# Tuning a nanobody against molybdenum cofactor guanylyltransferase

The target is a bacterial molybdenum cofactor guanylyltransferase, possibly just one domain of it, and the binder is a 116-residue nanobody.

Target sequence: MDNITSTPRFSALILAGGQSSRMGQDKAQLLLNGQSLLQHMQQLASAAGASELLLSRNQPGYIEDTVPQAGPLAGILAALDHCSSPLLLVLPIDTPLLSSISLQRLLQQAMACNNAAHFEQSPLPCVLPVNAELKALITRQLQQGQRSVKALLAGLNAIAMAAPATELLNTNTPQDWQLCLNLFNNGEHYAKA

Starting nanobody: QLQLVESGGGLVQAGGSLRLSCTASGSTGLMGWFRQGPGKEREFVAVINYDGIYTYYVDSVKGRFTISRDNAKNTLYLQMNSLKSEDTAVYYCAANRLLEPDKIYWGKGTRVTVSS

The site on the target combines helical residues, including His40, Gln43, Ser100, Thr166, Trp177 and Phe184, with loop residues such as Pro96, Leu97 and Pro164. Numbering runs sequentially along each chain and follows no antibody scheme.

All structures and binding effects here are computed, and none is measured. Each step makes one change to the template, meaning the best design so far, and is judged against it.

## 1. Asparagine in place of Tyr56

The binder's Tyr56 rests against target Pro174 and Trp177. Here's my read on the prediction for asparagine: probably a gain in affinity.

Asn56 keeps only the Trp177 contact. Elsewhere, binder Asp51 reaches target Ser99, and binder Ala94 and Trp106 meet target Phe184. A smaller side chain may let the rest of the nanobody settle more closely. Asn56 joins the template.

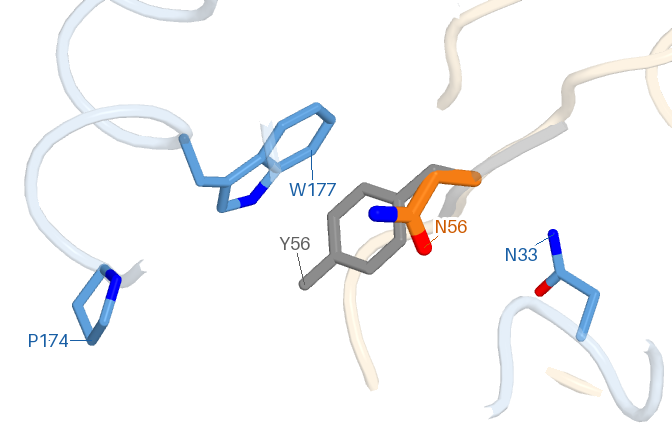
Asparagine (orange) in place of Tyr56 (gray), with target Asn33, Pro174 and Trp177 in blue. In every panel, a dashed line is a polar contact in that particular model; some don't hold up in repeat predictions, and the text doesn't count them.

## 2. Glutamate in place of Asp51

Binder Asp51 touches target Ser99 and Ser100, hydrogen bonding to both the backbone and side chain of Ser100. When introduced into this binder, glutamate is predicted to impair binding severely.

No reliable bound structure emerges. Since the charge is the same, I suspect the extra methylene carries the carboxylate out of position for those bonds. Asp51 stays.

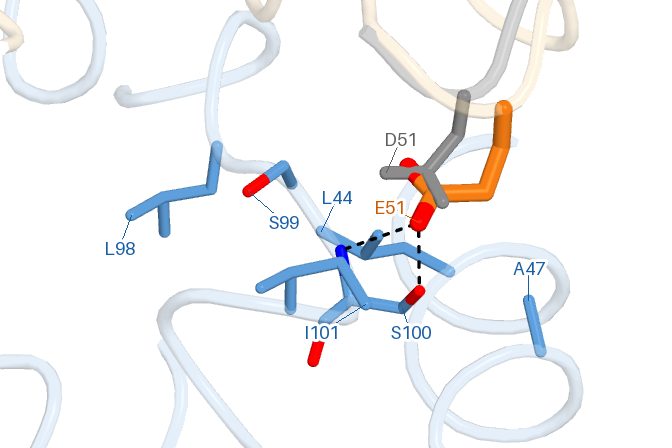
Glutamate in place of Asp51, near target Ser99, Ser100 and Ile101.

## 3. Aspartate in place of Pro101

In the current template, binder Pro101 has no consistent contact with the target. The computed verdict on aspartate is improved binding.

Asp101 lies against target Pro164, Ala165 and Thr166 and hydrogen bonds to the backbone of the last two. Binder Leu99 also gains target Ile101, while binder Asn96 loses its bond to target Thr166. A carboxylate can accept bonds from backbone amides, which proline's ring cannot, and that plausibly outweighs the loss. Asp101 is carried forward.

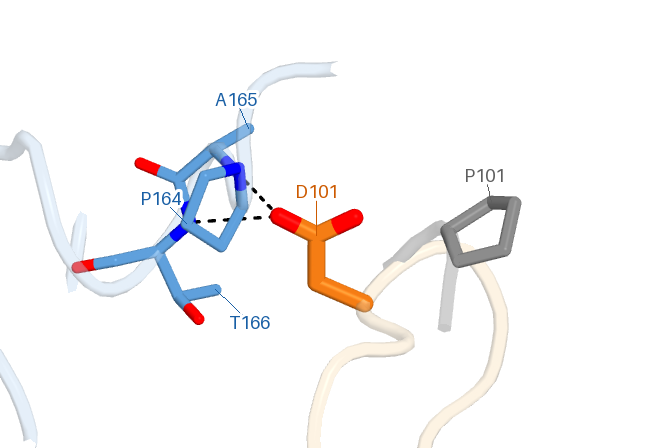
Aspartate in place of Pro101, beside target Pro164, Ala165 and Thr166.

## 4. Aspartate in place of Ile53

Binder Ile53 sits on a target helix, touching His40, Gln43 and Leu44. It seems from the modelling that aspartate, placed in the template, is strongly unfavorable to binding.

The variant cannot be placed on the target with any certainty. It probably gives up nonpolar packing while adding a charge that is costly to shield from water. The template keeps Ile53.

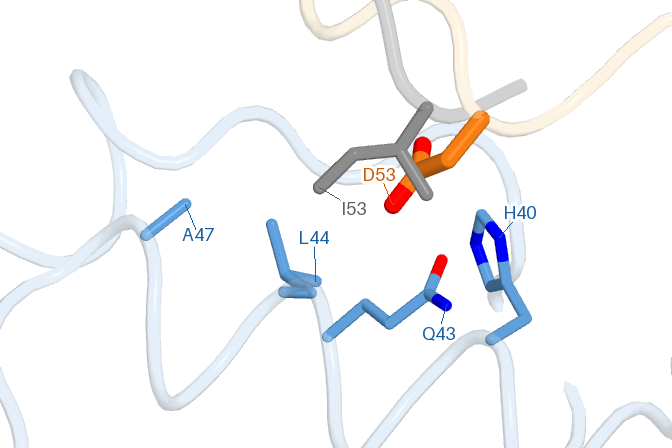
Aspartate in place of Ile53, with target His40, Gln43 and Leu44.

## 5. Histidine in place of Tyr54

Binder Tyr54 contacts target Leu32, Pro96, Leu97 and Trp177. With histidine evaluated, the predicted verdict is a loss.

His54 touches and hydrogen bonds to target His40 and retains Pro96 and Leu97, but leaves Leu32 and Trp177. Binder Asp101 also loses its packing against target Thr166. The new bond apparently does not compensate for putting a smaller, more polar ring in a largely hydrophobic patch. Tyr54 remains.

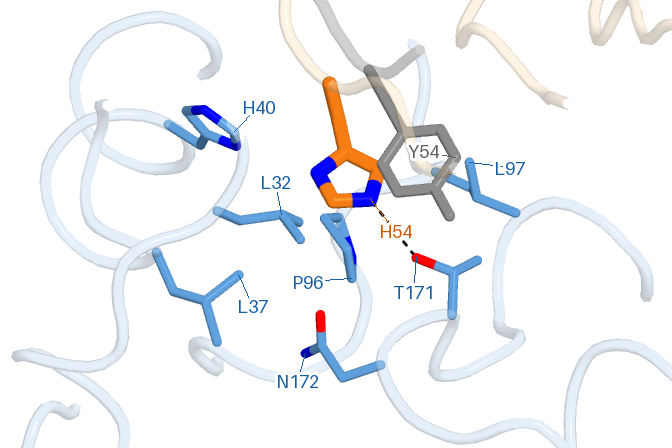
Histidine in place of Tyr54, among target Leu32, His40, Pro96 and Leu97.

## 6. Glutamine in place of Asp101

Binder Asp101 lies along target Pro164 to Thr166, bonding to the backbone of Ala165 and Thr166. The glutamine variant is computed to be detrimental.

Gln101 touches target Pro164 and hydrogen bonds to Thr166 and Glu167, but the backbone bonds are gone. A short, charged acceptor may suit this stretch better than a longer, more flexible amide. Asp101 is retained.

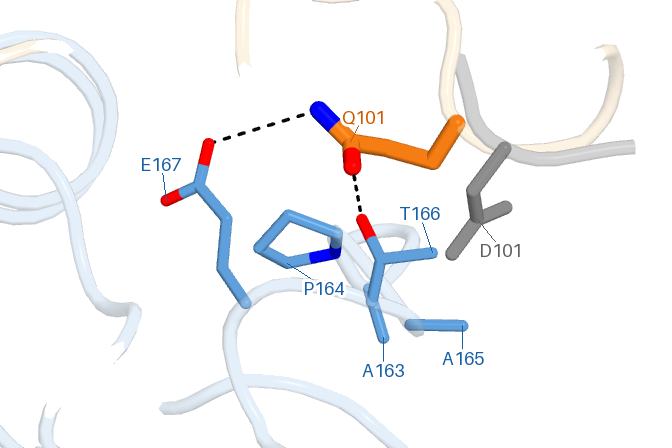
Glutamine in place of Asp101, alongside target Ala163 through Glu167.

## 7. Glutamate in place of Asp51, on the updated template

This change now meets a template carrying Asp101. Binder Asp51 still touches target Ser99 and bonds to Ser100. My read on the modelled glutamate: probably a large loss in affinity.

As in step 2, there is no trustworthy pose. The improvement at binder position 101 does not appear to make room for a longer side chain here, so Asp51 stays.

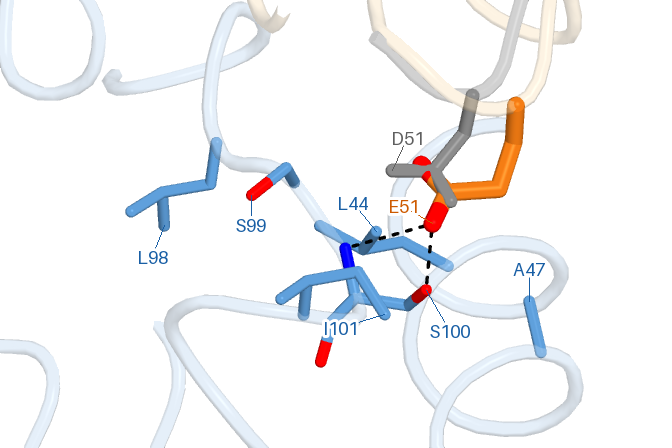
Glutamate in place of Asp51, with target Leu44, Ala47 and Leu98 through Ile101.

## 8. Histidine in place of Ile53

Binder Ile53 covers target His40, Gln43 and Leu44. Introducing histidine is expected to impair binding to the target.

His53 holds on to Gln43 alone. Binder Arg42 and Trp106 pick up target Tyr190, but binder Asp51 loses target Ser99, and binder Asp101 loses target Thr166. A flat, polar ring likely fits this helix less well than a branched hydrocarbon. The template is unchanged.

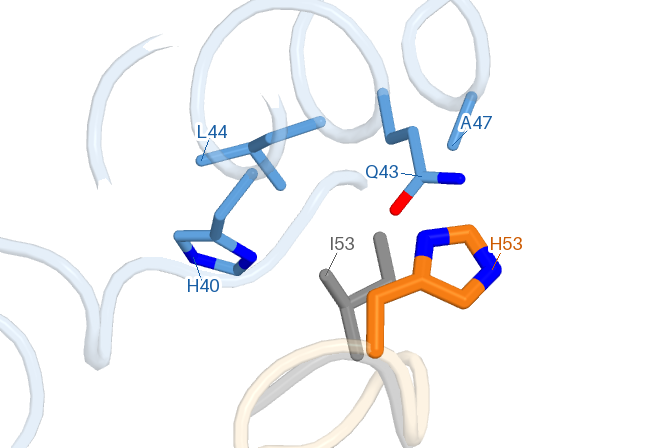
Histidine in place of Ile53, near target His40, Gln43, Leu44 and Ala47.

## 9. Valine in place of Ile53

Valine is one carbon shorter than binder Ile53, which reaches target His40, Gln43 and Leu44. The predicted verdict on this change is reduced binding.

Val53 keeps His40 and Gln43 and bonds to His40 through its own backbone, but no longer touches Leu44. Binder Asp101 also stops packing against target Thr166. Hydrophobic character alone seems insufficient without isoleucine's reach, and Ile53 is kept.

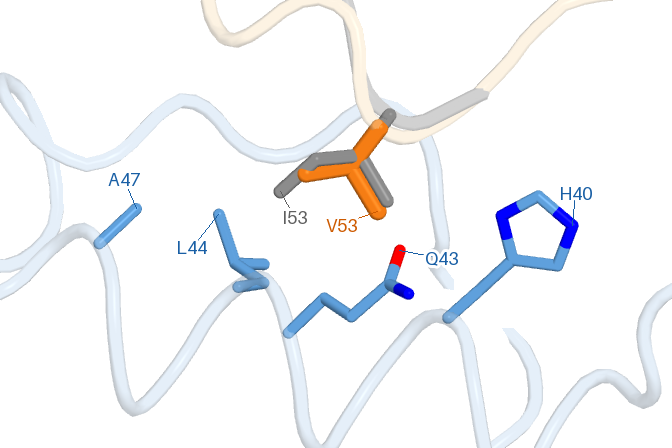
Valine in place of Ile53, facing target His40, Gln43 and Leu44.

## 10. Histidine in place of Tyr50

Binder Tyr50 leans on target Ser99 and Ile101. Placed in the template, histidine seems unfavorable to predicted binding.

His50 touches the same residues, so its own contacts do not explain the result. Small adjustments elsewhere may contribute: binder Asp51 loses target Ser99, and binder Asp101 loses its bond to the target's Thr166 backbone, although binder Phe34 gains target Leu181. Tyr50 stays.

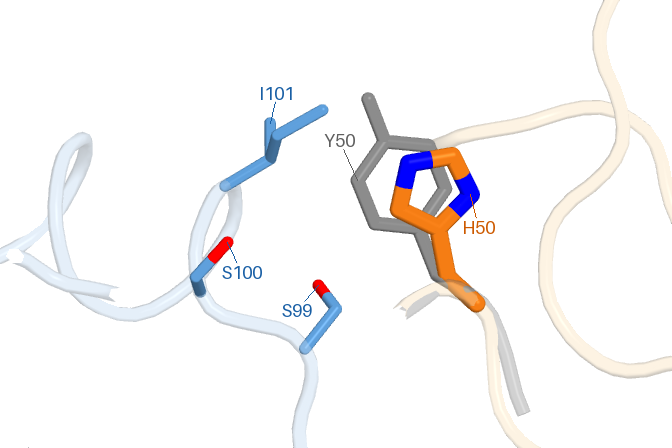
Histidine in place of Tyr50, beside target Ser99, Ser100 and Ile101.

## 11. Valine in place of Leu30

Binder Leu30 touches target Phe184. Evaluating valine gives a computed verdict of a gain.

The pose shifts, and Val30 sits against target Leu97, Thr166 and Glu167, while binder Phe34 gains target Leu181. Binder Asp51, Tyr54 and Thr55 let go of target Ser99, Leu32 and Asn33, respectively. The compact side chain may allow a better overall seating that is worth those losses. Val30 enters the template.

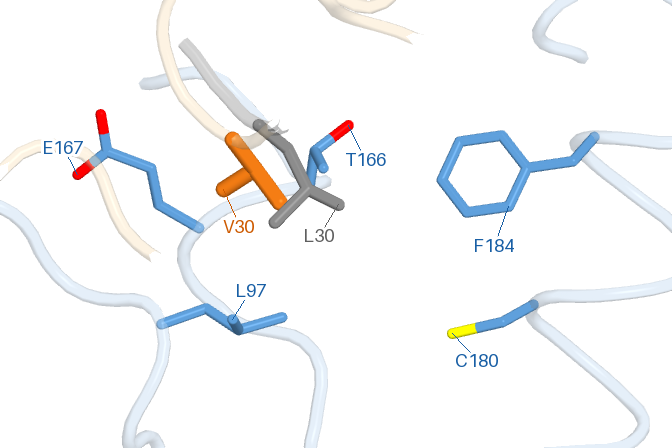
Valine in place of Leu30, with target Leu97, Thr166, Glu167 and Phe184.

## 12. Histidine in place of Val30

Binder Val30 nestles against target Leu97, Thr166 and Glu167. For the histidine variant, the predicted verdict is strongly detrimental.

The pose moves again. His30 touches target Leu97 and Phe184 and hydrogen bonds to Thr166. Contacts with target Leu32, Asn33 and Leu44 return, while binder Asn49 loses target Leu97. These exchanges do not readily explain so large a drop, though a bulky polar ring may be hard to accommodate here. Val30 remains.

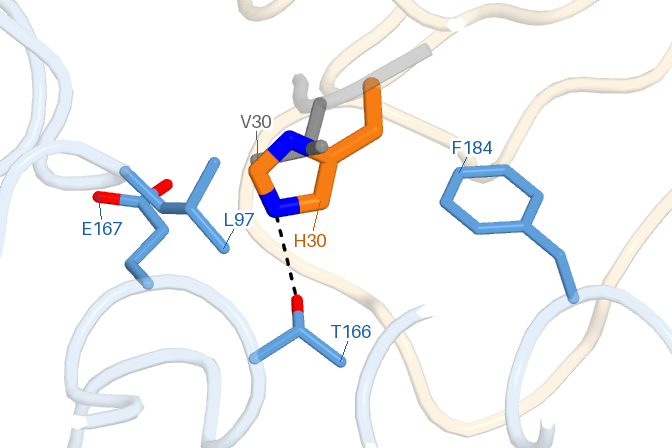
Histidine in place of Val30, among target Leu97, Thr166, Glu167 and Phe184.

## 13. Phenylalanine in place of Tyr54

Binder Tyr54 now contacts target His40, Pro96 and Leu97. Here's my read on the prediction for phenylalanine: probably no real difference.

Phe54 keeps those partners and adds target Leu32, and the backbone of binder Thr55 regains its bond to target Asn33. This suggests that the ring does the work and the hydroxyl is dispensable. With no clear advantage either way, the template keeps Tyr54.

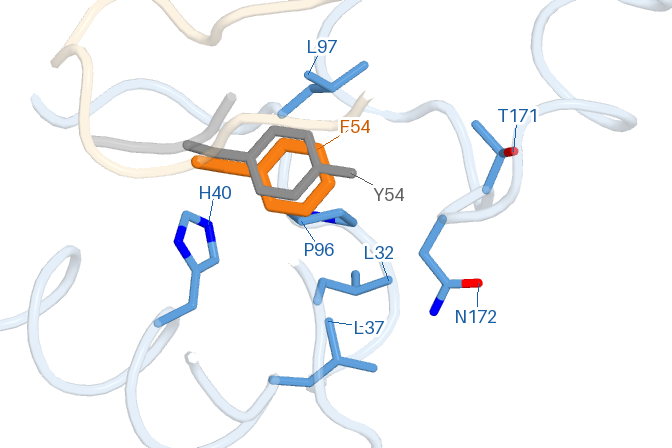
Phenylalanine in place of Tyr54, near target Leu32, His40, Pro96 and Leu97.

## 14. Lysine in place of Tyr54

The ring of binder Tyr54 rests on target His40, Pro96 and Leu97. When introduced here, lysine greatly impairs modelled binding.

The bound arrangement is too uncertain to read contacts from. A flexible, charged chain is presumably a poor substitute for a broad nonpolar face, which fits the histidine and phenylalanine results. Tyr54 stays.

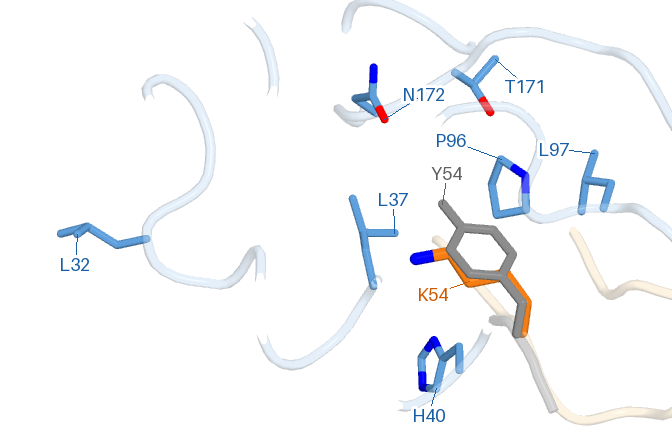
Lysine in place of Tyr54, with target Leu37, His40, Pro96 and Leu97.

## 15. Serine in place of Asp51

Binder Asp51 sits against target Ser100, bonding to its backbone and side chain. The computed verdict on serine is sharply reduced binding.

No dependable pose results. Serine is shorter and uncharged, while glutamate keeps the charge but is longer. Both fare badly, so the position likely needs a carboxylate at just aspartate's reach. Asp51 is retained.

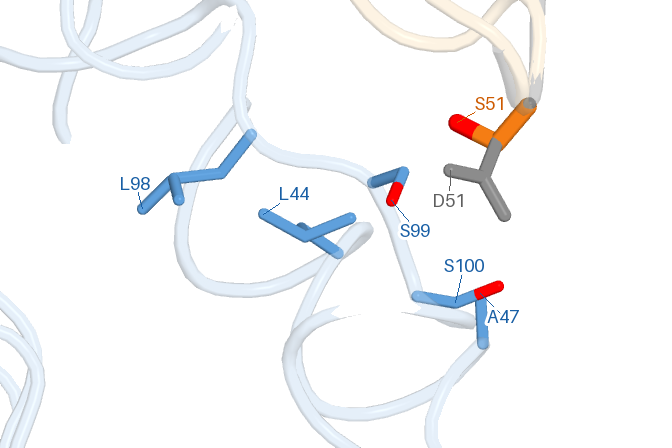
Serine in place of Asp51, laid onto the template's pose near target Leu98, Ser99 and Ser100.

## 16. Valine in place of Leu99

Binder Leu99 touches target Ile101, Ser102 and Arg105. It seems that valine, placed in the template, is inconsequential for predicted binding.

Val99 keeps only Arg105, but binder Leu98 takes up target Ile101, and binder Arg42 reaches target Leu181. These new contacts may make up for the shorter side chain. The template keeps Leu99.

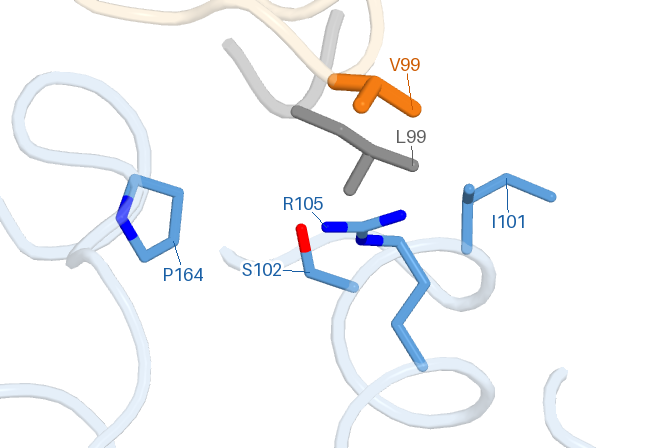
Valine in place of Leu99, beside target Ile101, Ser102 and Arg105.

## 17. Tyrosine in place of Ile104

Binder Ile104 rests against target Phe184. With tyrosine modelled, the verdict is neutral.

Tyr104 retains Phe184, adds target Leu183 and hydrogen bonds to target Thr166. The extra contacts bring no predicted benefit, perhaps because the hydroxyl merely trades a bond to water for one to protein. Ile104 stays.

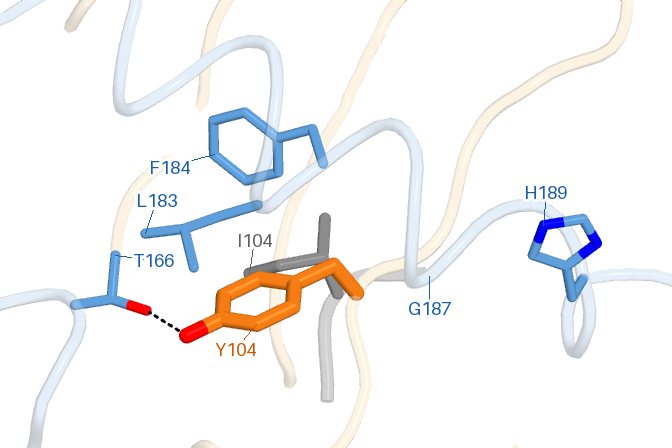
Tyrosine in place of Ile104, with target Thr166, Leu183 and Phe184.

## What this target wants from a binder

The best design is the template from step 11, with valine in place of Leu30, asparagine in place of Tyr56 and aspartate in place of Pro101. Its predicted binding is far better than that of the starting nanobody, and its interface is modelled with confidence.

Final sequence: QLQLVESGGGLVQAGGSLRLSCTASGSTGVMGWFRQGPGKEREFVAVINYDGIYTNYVDSVKGRFTISRDNAKNTLYLQMNSLKSEDTAVYYCAANRLLEDDKIYWGKGTRVTVSS

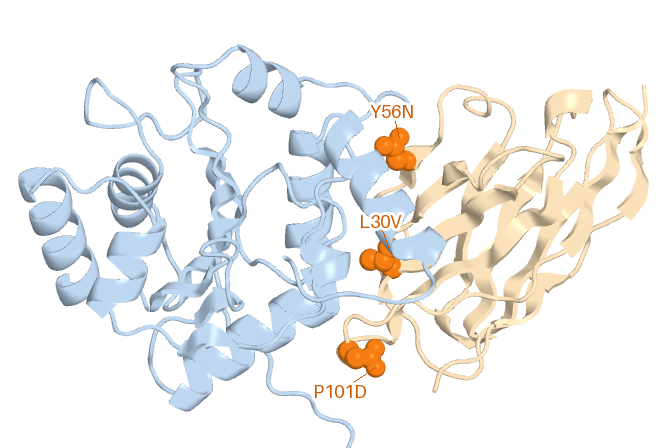
The whole final complex, with the target in pale blue, the binder in pale orange and side chains that differ from the start as orange spheres.

The predictions favor a precise polar anchor with hydrophobic packing around it. Binder Asp51 supplies the anchor at target Ser100, and neither glutamate nor serine can stand in. Binder position 53 does best with isoleucine against the target helix bearing His40 and Gln43. Position 54 wants tyrosine or phenylalanine over target Pro96 and Leu97, and position 50 prefers tyrosine to histidine.

Smaller side chains are favored at binder positions 30 and 56: valine beside target Leu97, and asparagine beside target Trp177. Aspartate beats proline and glutamine at binder position 101, although its backbone bonds do not appear in the final interface, so that explanation is tentative.

Binder Phe34, Phe44, Val47 and Trp106 together cover target Trp177, Leu181 and Phe184, but no step tests them. Binder positions 99 and 104 each tolerate the one alternative tried.

On these predictions, I would avoid altering Asp51, putting charge at positions 53 or 54, shortening Ile53, or using histidine at 30, 50, 53 or 54. An added hydrogen bond is not enough reason to keep a change, since several variants gain one and still rank lower or no better.